The binder covered a surface of an MmcQ/YjbR family DNA-binding protein from Chloroflexota made up of several β-strands and their neighbouring loops, where aromatic and aliphatic side chains lay among histidines and charged groups. The starting design was a helical minibinder of 70 residues that met this surface mainly through its third helix. All structures and binding outcomes described here were computed rather than measured.

Target sequence: MARATSKQAEQRRARLVTICEALPEVDTTGSQHLNFRVRGKVIAYYLDDHHCDGMIVVSVKTTPALQAMLVEDDPACFSLTPYMAHRGWVSVRIDGRSVDWDKVAALVRASYRLVAPKRLATQLPEA

Starting binder sequence: MKEEYIEMVKKLLASPKKYAKEALELMKELAEKTDDESTQLDIFMNADAIIYHKSEEAAEELIEIIEKLN

In silico complex, binder last:
Amino acid sequence: MARATSKQAEQRRARLVTICEALPEVDTTGSQHLNFRVRGKVIAYYLDDHHCDGMIVVSVKTTPALQAMLVEDDPACFSLTPYMAHRGWVSVRIDGRSVDWDKVAALVRASYRLVAPKRLATQLPEA
Amino acid sequence: MKEEYIEMVKKLLASPKKYAKEALELMKELAEKTDDESTQLDIFMNADAIIYHKSEEAAEELIEIIEKLN
């Protein structure tokens, strides 16, 4: 099982921070586990080995239909977020040999649109 | 009662394996006291940080959440 090196993990963590902080009024808190919020509402969690399983995931809010499709189509990369699956949360692995950063960015932006006040969501830069 | 939840967090931090099941049941009850999704996420993420990593920081955060909820 190939996993990201410690250096790759730090680079991926930094890239995720860049993606999230590019969104209007998003702030980042935490250390090993990062919490990304807009106006106090969580849009994403970065979880490094949170369950002692060696996995690094980004947890984001999706719709129930998208959540089901992601997990069904790619269960190696997508899983139901523990405790919060009923609210459409999904976890995306970013600890593999490679990461589809376009997809990660799209999912973060989609979470932002679901969570942020409408006024802020309409300011979102078009990709 | 806030005191019951806080006492459970302290027991969990002291003995995560022993109290994990009981603590998670109480945290589910606590999460039901709010509709705020971000607070629910914070409750569970901090509980797991105590369970899997014995995180003192997560215990402090979880106690703060408990104290703010009504």
């Amino acid at each position: 099982m190939a996993r990201a090196t410690s250096k790759q993990a730090e680079q991926r963590r930094a890239r995720l921070v860049t993606i999230c902080e590019a969104l209007p009024e998003v702030d980042t808190t935490g250390s090993q586990h990062l919490n990304f919020r807009v106006r106090g509402k969580v849009i994403a969690y970065y979880l490094d080995d949170h369950h002692c399983d060696g996995m690094i995931v980004v947890s984001v809010k999706t719709t129930p239909a998208l959540q089901a499709m992601l997990v069904e189509d790619d269960p190696a990369c997508f899983s139901l977020t523990p405790y919060m699956a009923h609210r459409g949360w999904v976890s995306v692995r970013i600890d593999g040999r490679s990461v589809d950063w376009d997809k990660v960015a799209a999912l973060v932006r989609a979470s932002y649109r679901l969570v942020a006040p409408k006024r802020l969501a309409t300011q979102l830069p078009e990709a | 009662m806030k005191e019951e939840y806080i006492e459970m967090v302290k027991k969990l931090l002291a003995s995560p394996k022993k109290y994990a099941k009981e603590a998670l049941e109480l945290m589910k009850e606590l999460a039901e006291k709010t509709d705020d999704e971000s607070t629910q996420l914070d409750i569970f993420m901090n509980a797991d940080a105590i369970i899997y990593h014995k995180s003192e920081e997560a215990a402090e955060e979880l106690i703060e959440i408990i104290e703010k909820l009504n």

## Trial 1: L41->V

The substitution L41->V ranked lower than the starting design. In the binder's third helix, L41 had rested against target V42, M84 and W89. Valine touched target Y45 but no longer reached W89, and binder F44 lost contact with target M84. The shorter, β-branched side chain probably filled this hydrophobic patch less well.

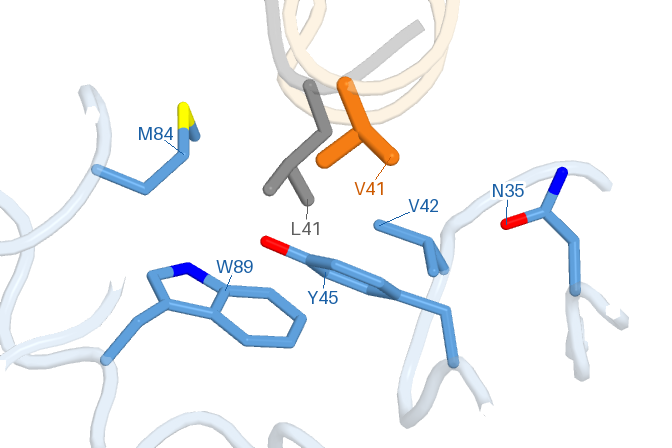
L41->V near target V42, Y45, M84 and W89, with the old side chain gray, the new one orange and target residues blue. The close-ups each come from a single predicted structure, whose polar contacts are dashed; some don't hold up in repeat predictions, and the text doesn't count them.

## Trial 2: L41->Q

With L41->Q, the modelled interaction was weaker than that of the starting design. Glutamine kept target M84 and W89 but exchanged V42 for Y45, while binder D42 lost its hydrogen bond to target N35. Length alone appeared insufficient, perhaps because a polar amide is costly to bury among nonpolar groups.

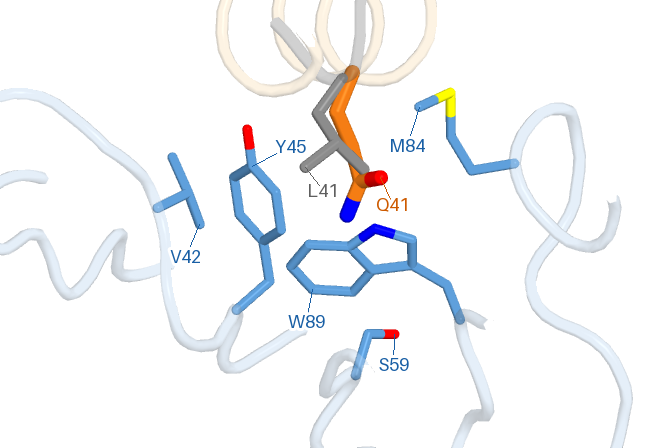
L41->Q beside target V42, Y45, M84 and W89.

## Trial 3: M45->F

M45->F was predicted to bind more tightly than the starting design and became the current lead. Also in the third helix, the methionine had lain against target Y45 and L47. Phenylalanine retained these and extended to target S59 and T81, although the backbone hydrogen bond to target H50 disappeared. The broad, rigid ring plausibly covered more of this surface.

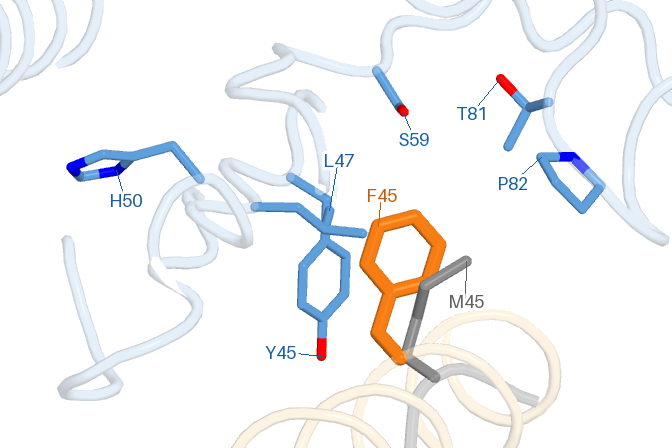
M45->F among target Y45, L47, H50, S59 and T81.

## Trial 4: L41->F/Y52->A

The pair L41->F/Y52->A ranked far lower than the current lead, and the binder could not be placed reliably. Binder L41 had sat among target V42, Y45, M84 and W89, and binder Y52 against target D49 and C52. Crowding at the first site or lost surface at the second could have been responsible.

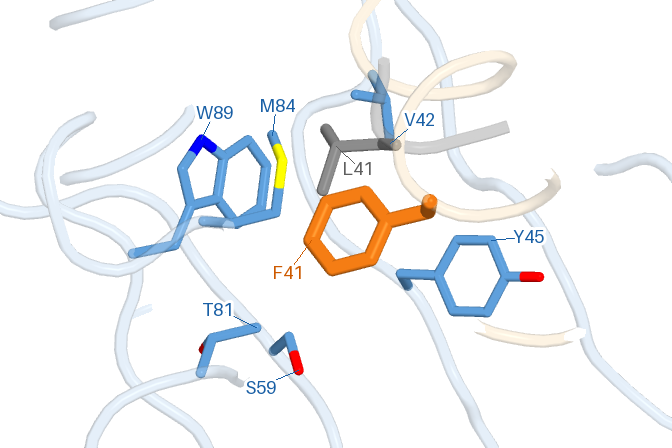
L41->F with target V42, Y45, M84 and W89.

## Trial 5: Q40->W/D42->E/H53->Y

Combining Q40->W/D42->E/H53->Y made the modelled interaction much weaker. The tryptophan touched target M84, H86 and R87 but lacked the glutamine's hydrogen bond to R87. The glutamate kept the salt bridge with target R37 without bonding to target Y45, and the tyrosine gave up the histidine's bond to target D49. These polar losses may have outweighed the added bulk, though no substitution could be singled out.

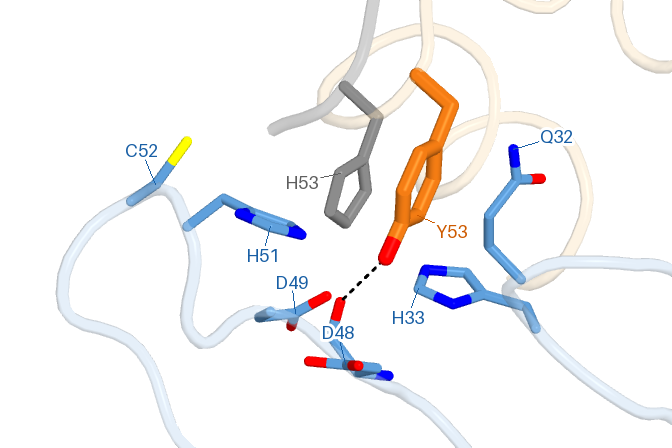
H53->Y near target Q32, H33, D48, D49 and H51.

## Trial 6: F45->Q/E61->K

Predicted binding was much weaker after F45->Q/E61->K. The glutamine stayed against target Y45 and L47 and formed hydrogen bonds with Y45 and H50, but lost S59 and T81. Binder position 61, in the fourth helix, had no lasting target contact in either form. Removal of the ring was therefore the likelier cause, although an effect of the charge reversal could not be excluded.

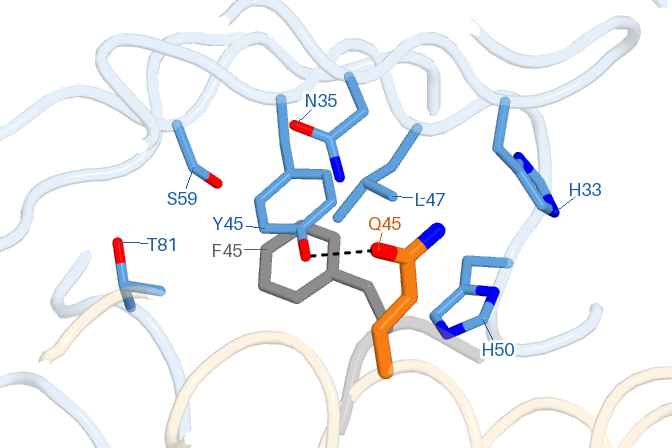
F45->Q beside target Y45, L47, H50, S59 and T81.

## Trial 7: D42->T

D42->T ranked lower than the current lead. Binder D42 had formed a salt bridge with target R37 and a hydrogen bond with target Y45, whereas threonine merely leaned on Y45. A neutral side chain could not balance the arginine's charge, which suggested that the carboxylate mattered here.

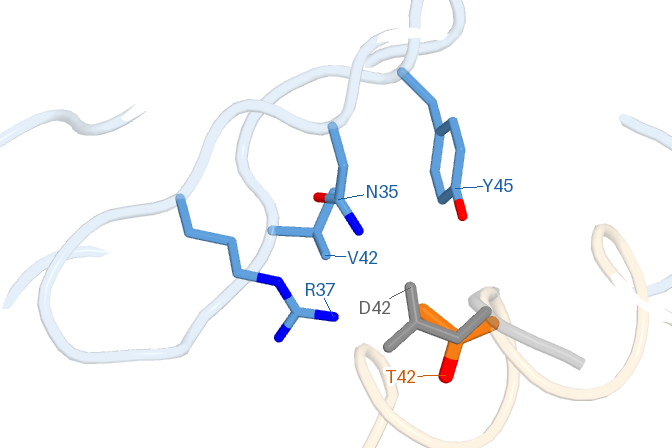
D42->T near target N35, R37 and Y45.

## Trial 8: E37->Y/F44->L/H53->L

The variant E37->Y/F44->L/H53->L ranked far lower, with no dependable model of the complex. In the current lead, binder E37 paired with target K61 and hydrogen-bonded to W89, binder F44 covered target Y83 and M84, and binder H53 bonded to target D48 and D49. Both ends and the middle of the third helix changed together, so the effects were inseparable.

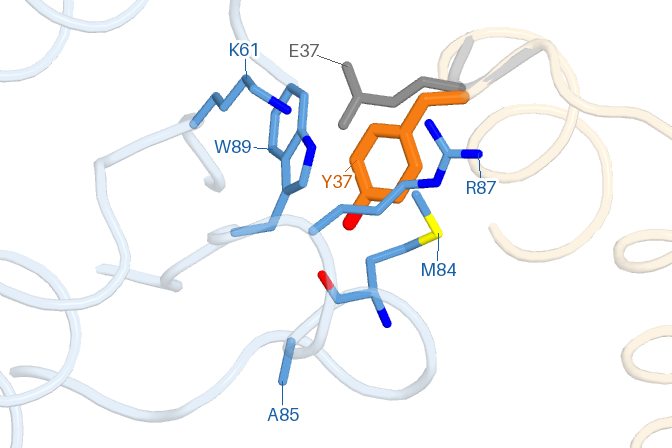
E37->Y, laid onto the earlier design's pose, near target K61, R87 and W89.

## Trial 9: D35->M/E37->R/D48->N

D35->M/E37->R/D48->N was predicted to bind far more weakly, and its position on the target was uncertain. Binder D35, in the loop before the third helix, had made a backbone hydrogen bond to target R87, and binder D48 had bonded to target H33. Arginine in place of binder E37 may have been repelled by target K61 and R87, but this was not tested alone.

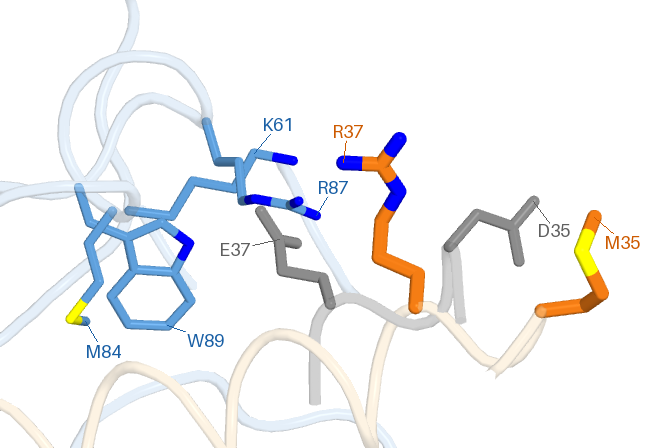
E37->R and D35->M with target K61, M84, R87 and W89.

## Trial 10: L41->I/F44->L

The modelled interaction became much weaker with L41->I/F44->L. Isoleucine kept target Y45, M84 and W89 but lost V42, and the new leucine retained target Y83 without M84. As with valine, β-branching may have suited binder position 41 poorly, though the smaller side chain at position 44 could also have contributed.

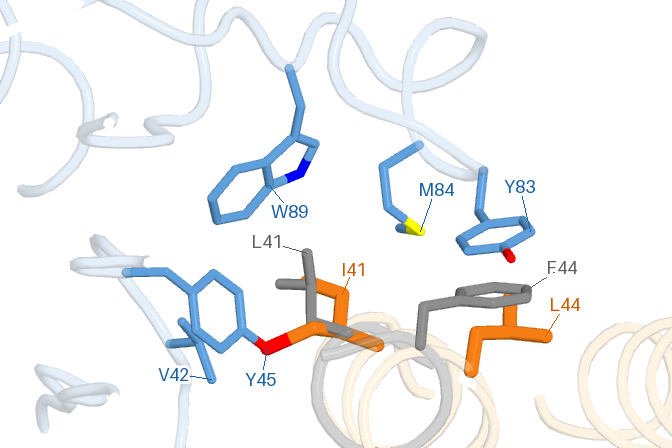
L41->I and F44->L against target V42, Y45, Y83, M84 and W89.

## Trial 11: L41->Y/F44->L/Y52->F

L41->Y/F44->L/Y52->F ranked far lower and yielded no trustworthy binding arrangement. It put a ring into the patch around target V42 and W89, shrank the side chain facing target Y83, and removed a hydroxyl near target C52. The result resembled trial 4, but neither trial isolated the aromatic residue at binder position 41.

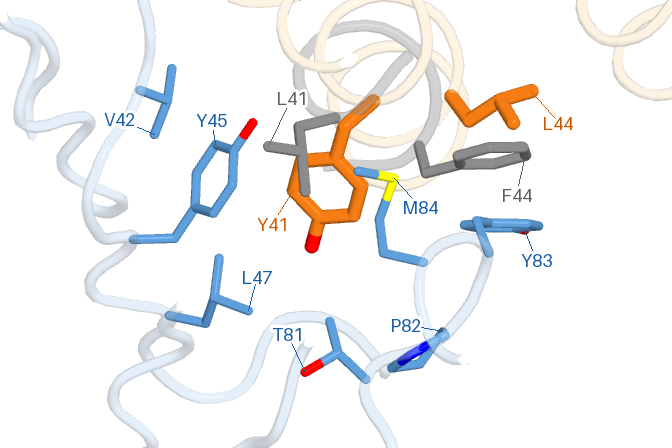
L41->Y and F44->L near target V42, Y45, Y83 and M84.

## Trial 12: A49->F/S55->D

The design carrying A49->F/S55->D ranked higher and became the current lead. Binder A49, in the third helix, had touched only target H33, whereas phenylalanine also reached target L47 and H50. In the following loop, binder S55 had lacked a stable partner, while aspartate hydrogen-bonded to target H33. Either the wider nonpolar coverage or the new bond could have supplied the gain.

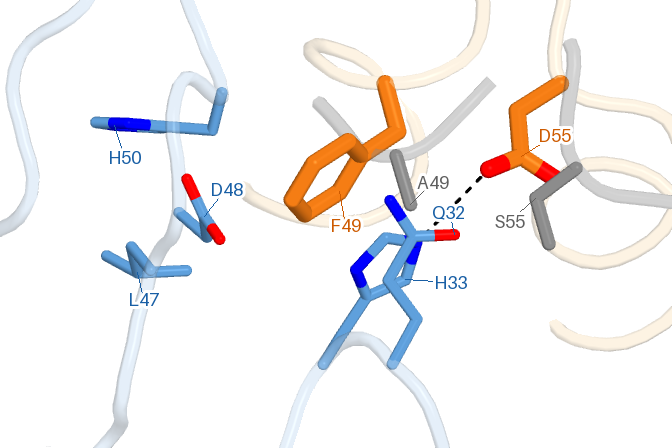
A49->F and S55->D around target H33, L47 and H50.

## Trial 13: D42->W/F44->H/H53->Y

With D42->W/F44->H/H53->Y, predicted binding was far weaker than for the current lead, and the models gave no reliable placement. The substitutions removed the carboxylate paired with target R37, set a more polar ring by target Y83 and M84, and replaced the histidine bonded to the backbone of target D49. Losing the carboxylate had been unfavorable in trial 7, but here it was only one possible cause.

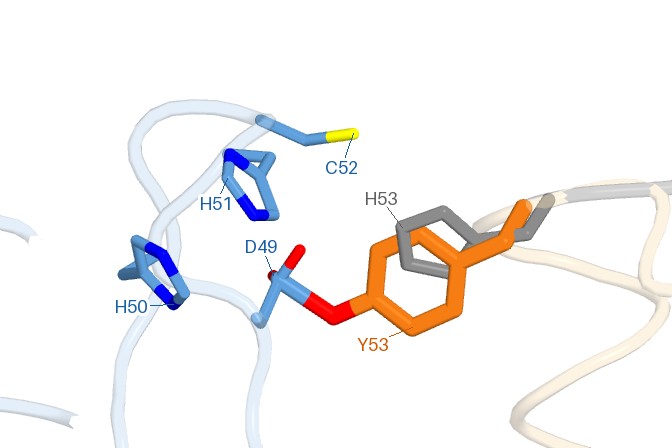
H53->Y beside target D49, H50, H51 and C52.

## Trial 14: K21->E

K21->E left the ranking essentially unchanged and was not carried forward. Neither lysine nor glutamate at this position in the binder's second helix made a persistent target contact, which probably explained why the charge reversal was tolerated.

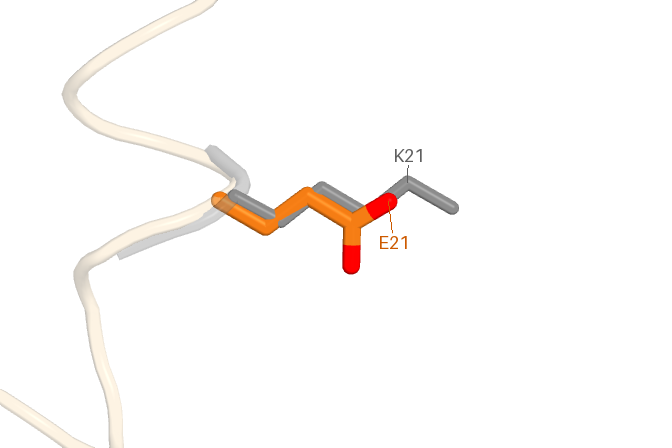
K21->E, with no target residue close enough to be drawn.

## Trial 15: L41->M/F44->M/E64->K

L41->M/F44->M/E64->K strengthened the modelled interaction, and all three substitutions passed into the current lead. Like the leucine, binder M41 contacted target V42, Y45, M84 and W89. Binder M44 kept target Y83 but lost M84, and position 64, in the fourth helix, remained uninvolved. Elsewhere, binder E37 regained target K61 and W89, and binder K28 replaced L24 against target Y83. Flexible methionines may have let the helix settle better, but the contacts did not clearly explain the improvement.

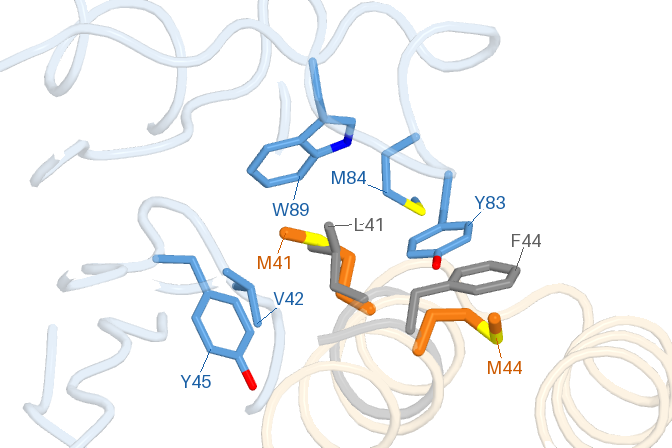
L41->M and F44->M with target V42, Y45, Y83, M84 and W89.

## Trial 16: L24->I/M44->Q/D55->G

L24->I/M44->Q/D55->G ranked far lower than the current lead. Binder position 24, in the second helix, only grazed target Y83 before and after. The glutamine still met Y83, though with a more polar side chain, and the glycine abolished the hydrogen bond to target H33. Either of these latter changes might account for the decline.

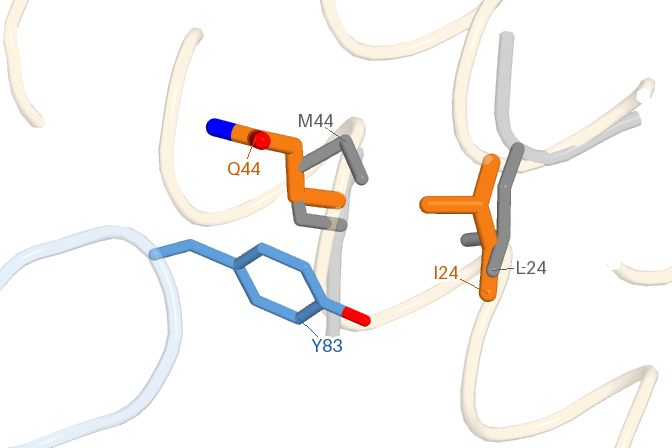
M44->Q and L24->I near target Y83.

## The final design and the target's preferences

The best design came from trial 15 and ranked far higher than the start, with a confidently predicted interface. It carried L41->M/F44->M/M45->F/A49->F/S55->D/E64->K.

Final binder sequence: MKEEYIEMVKKLLASPKKYAKEALELMKELAEKTDDESTQMDIMFNADFIIYHKDEEAAEELIKIIEKLN

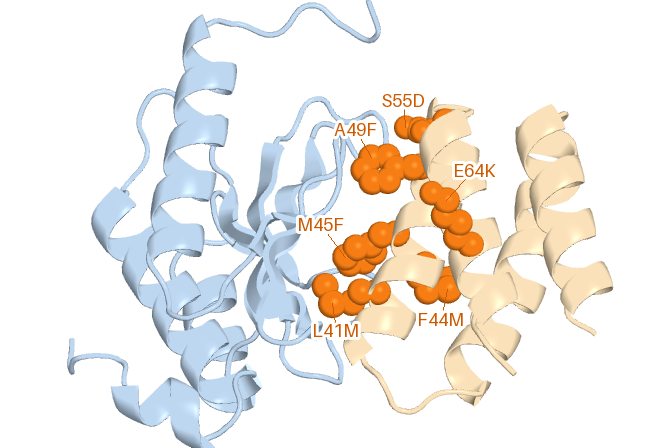
The final complex, with the target pale blue, the binder pale orange and side chains that differ from the start as orange spheres.

The predictions favored a nonpolar face along the binder's third helix. Phenylalanine at binder position 45, over target Y45, L47 and T81, was the only gain traced to a single substitution. Position 41 suited leucine or methionine against target V42, Y45, M84 and W89, and position 44 suited phenylalanine or methionine against target Y83. Binder F49 and D55 were favored as a pair around target H33.

Around this core, the best model kept binder D42 paired with target R37, binder E37 with target K61 and R87, and binder D36 with target K41. Binder D48 and H53 hydrogen-bonded to the target loop spanning D49 to H51.

The predictions argued against valine or glutamine at binder position 41 and against removing the carboxylate at 42. Less certainly, since they appeared only in combinations, they disfavored isoleucine or aromatic rings at 41, leucine at 44, polar side chains at 44 or 45, and replacement of binder E37 or H53.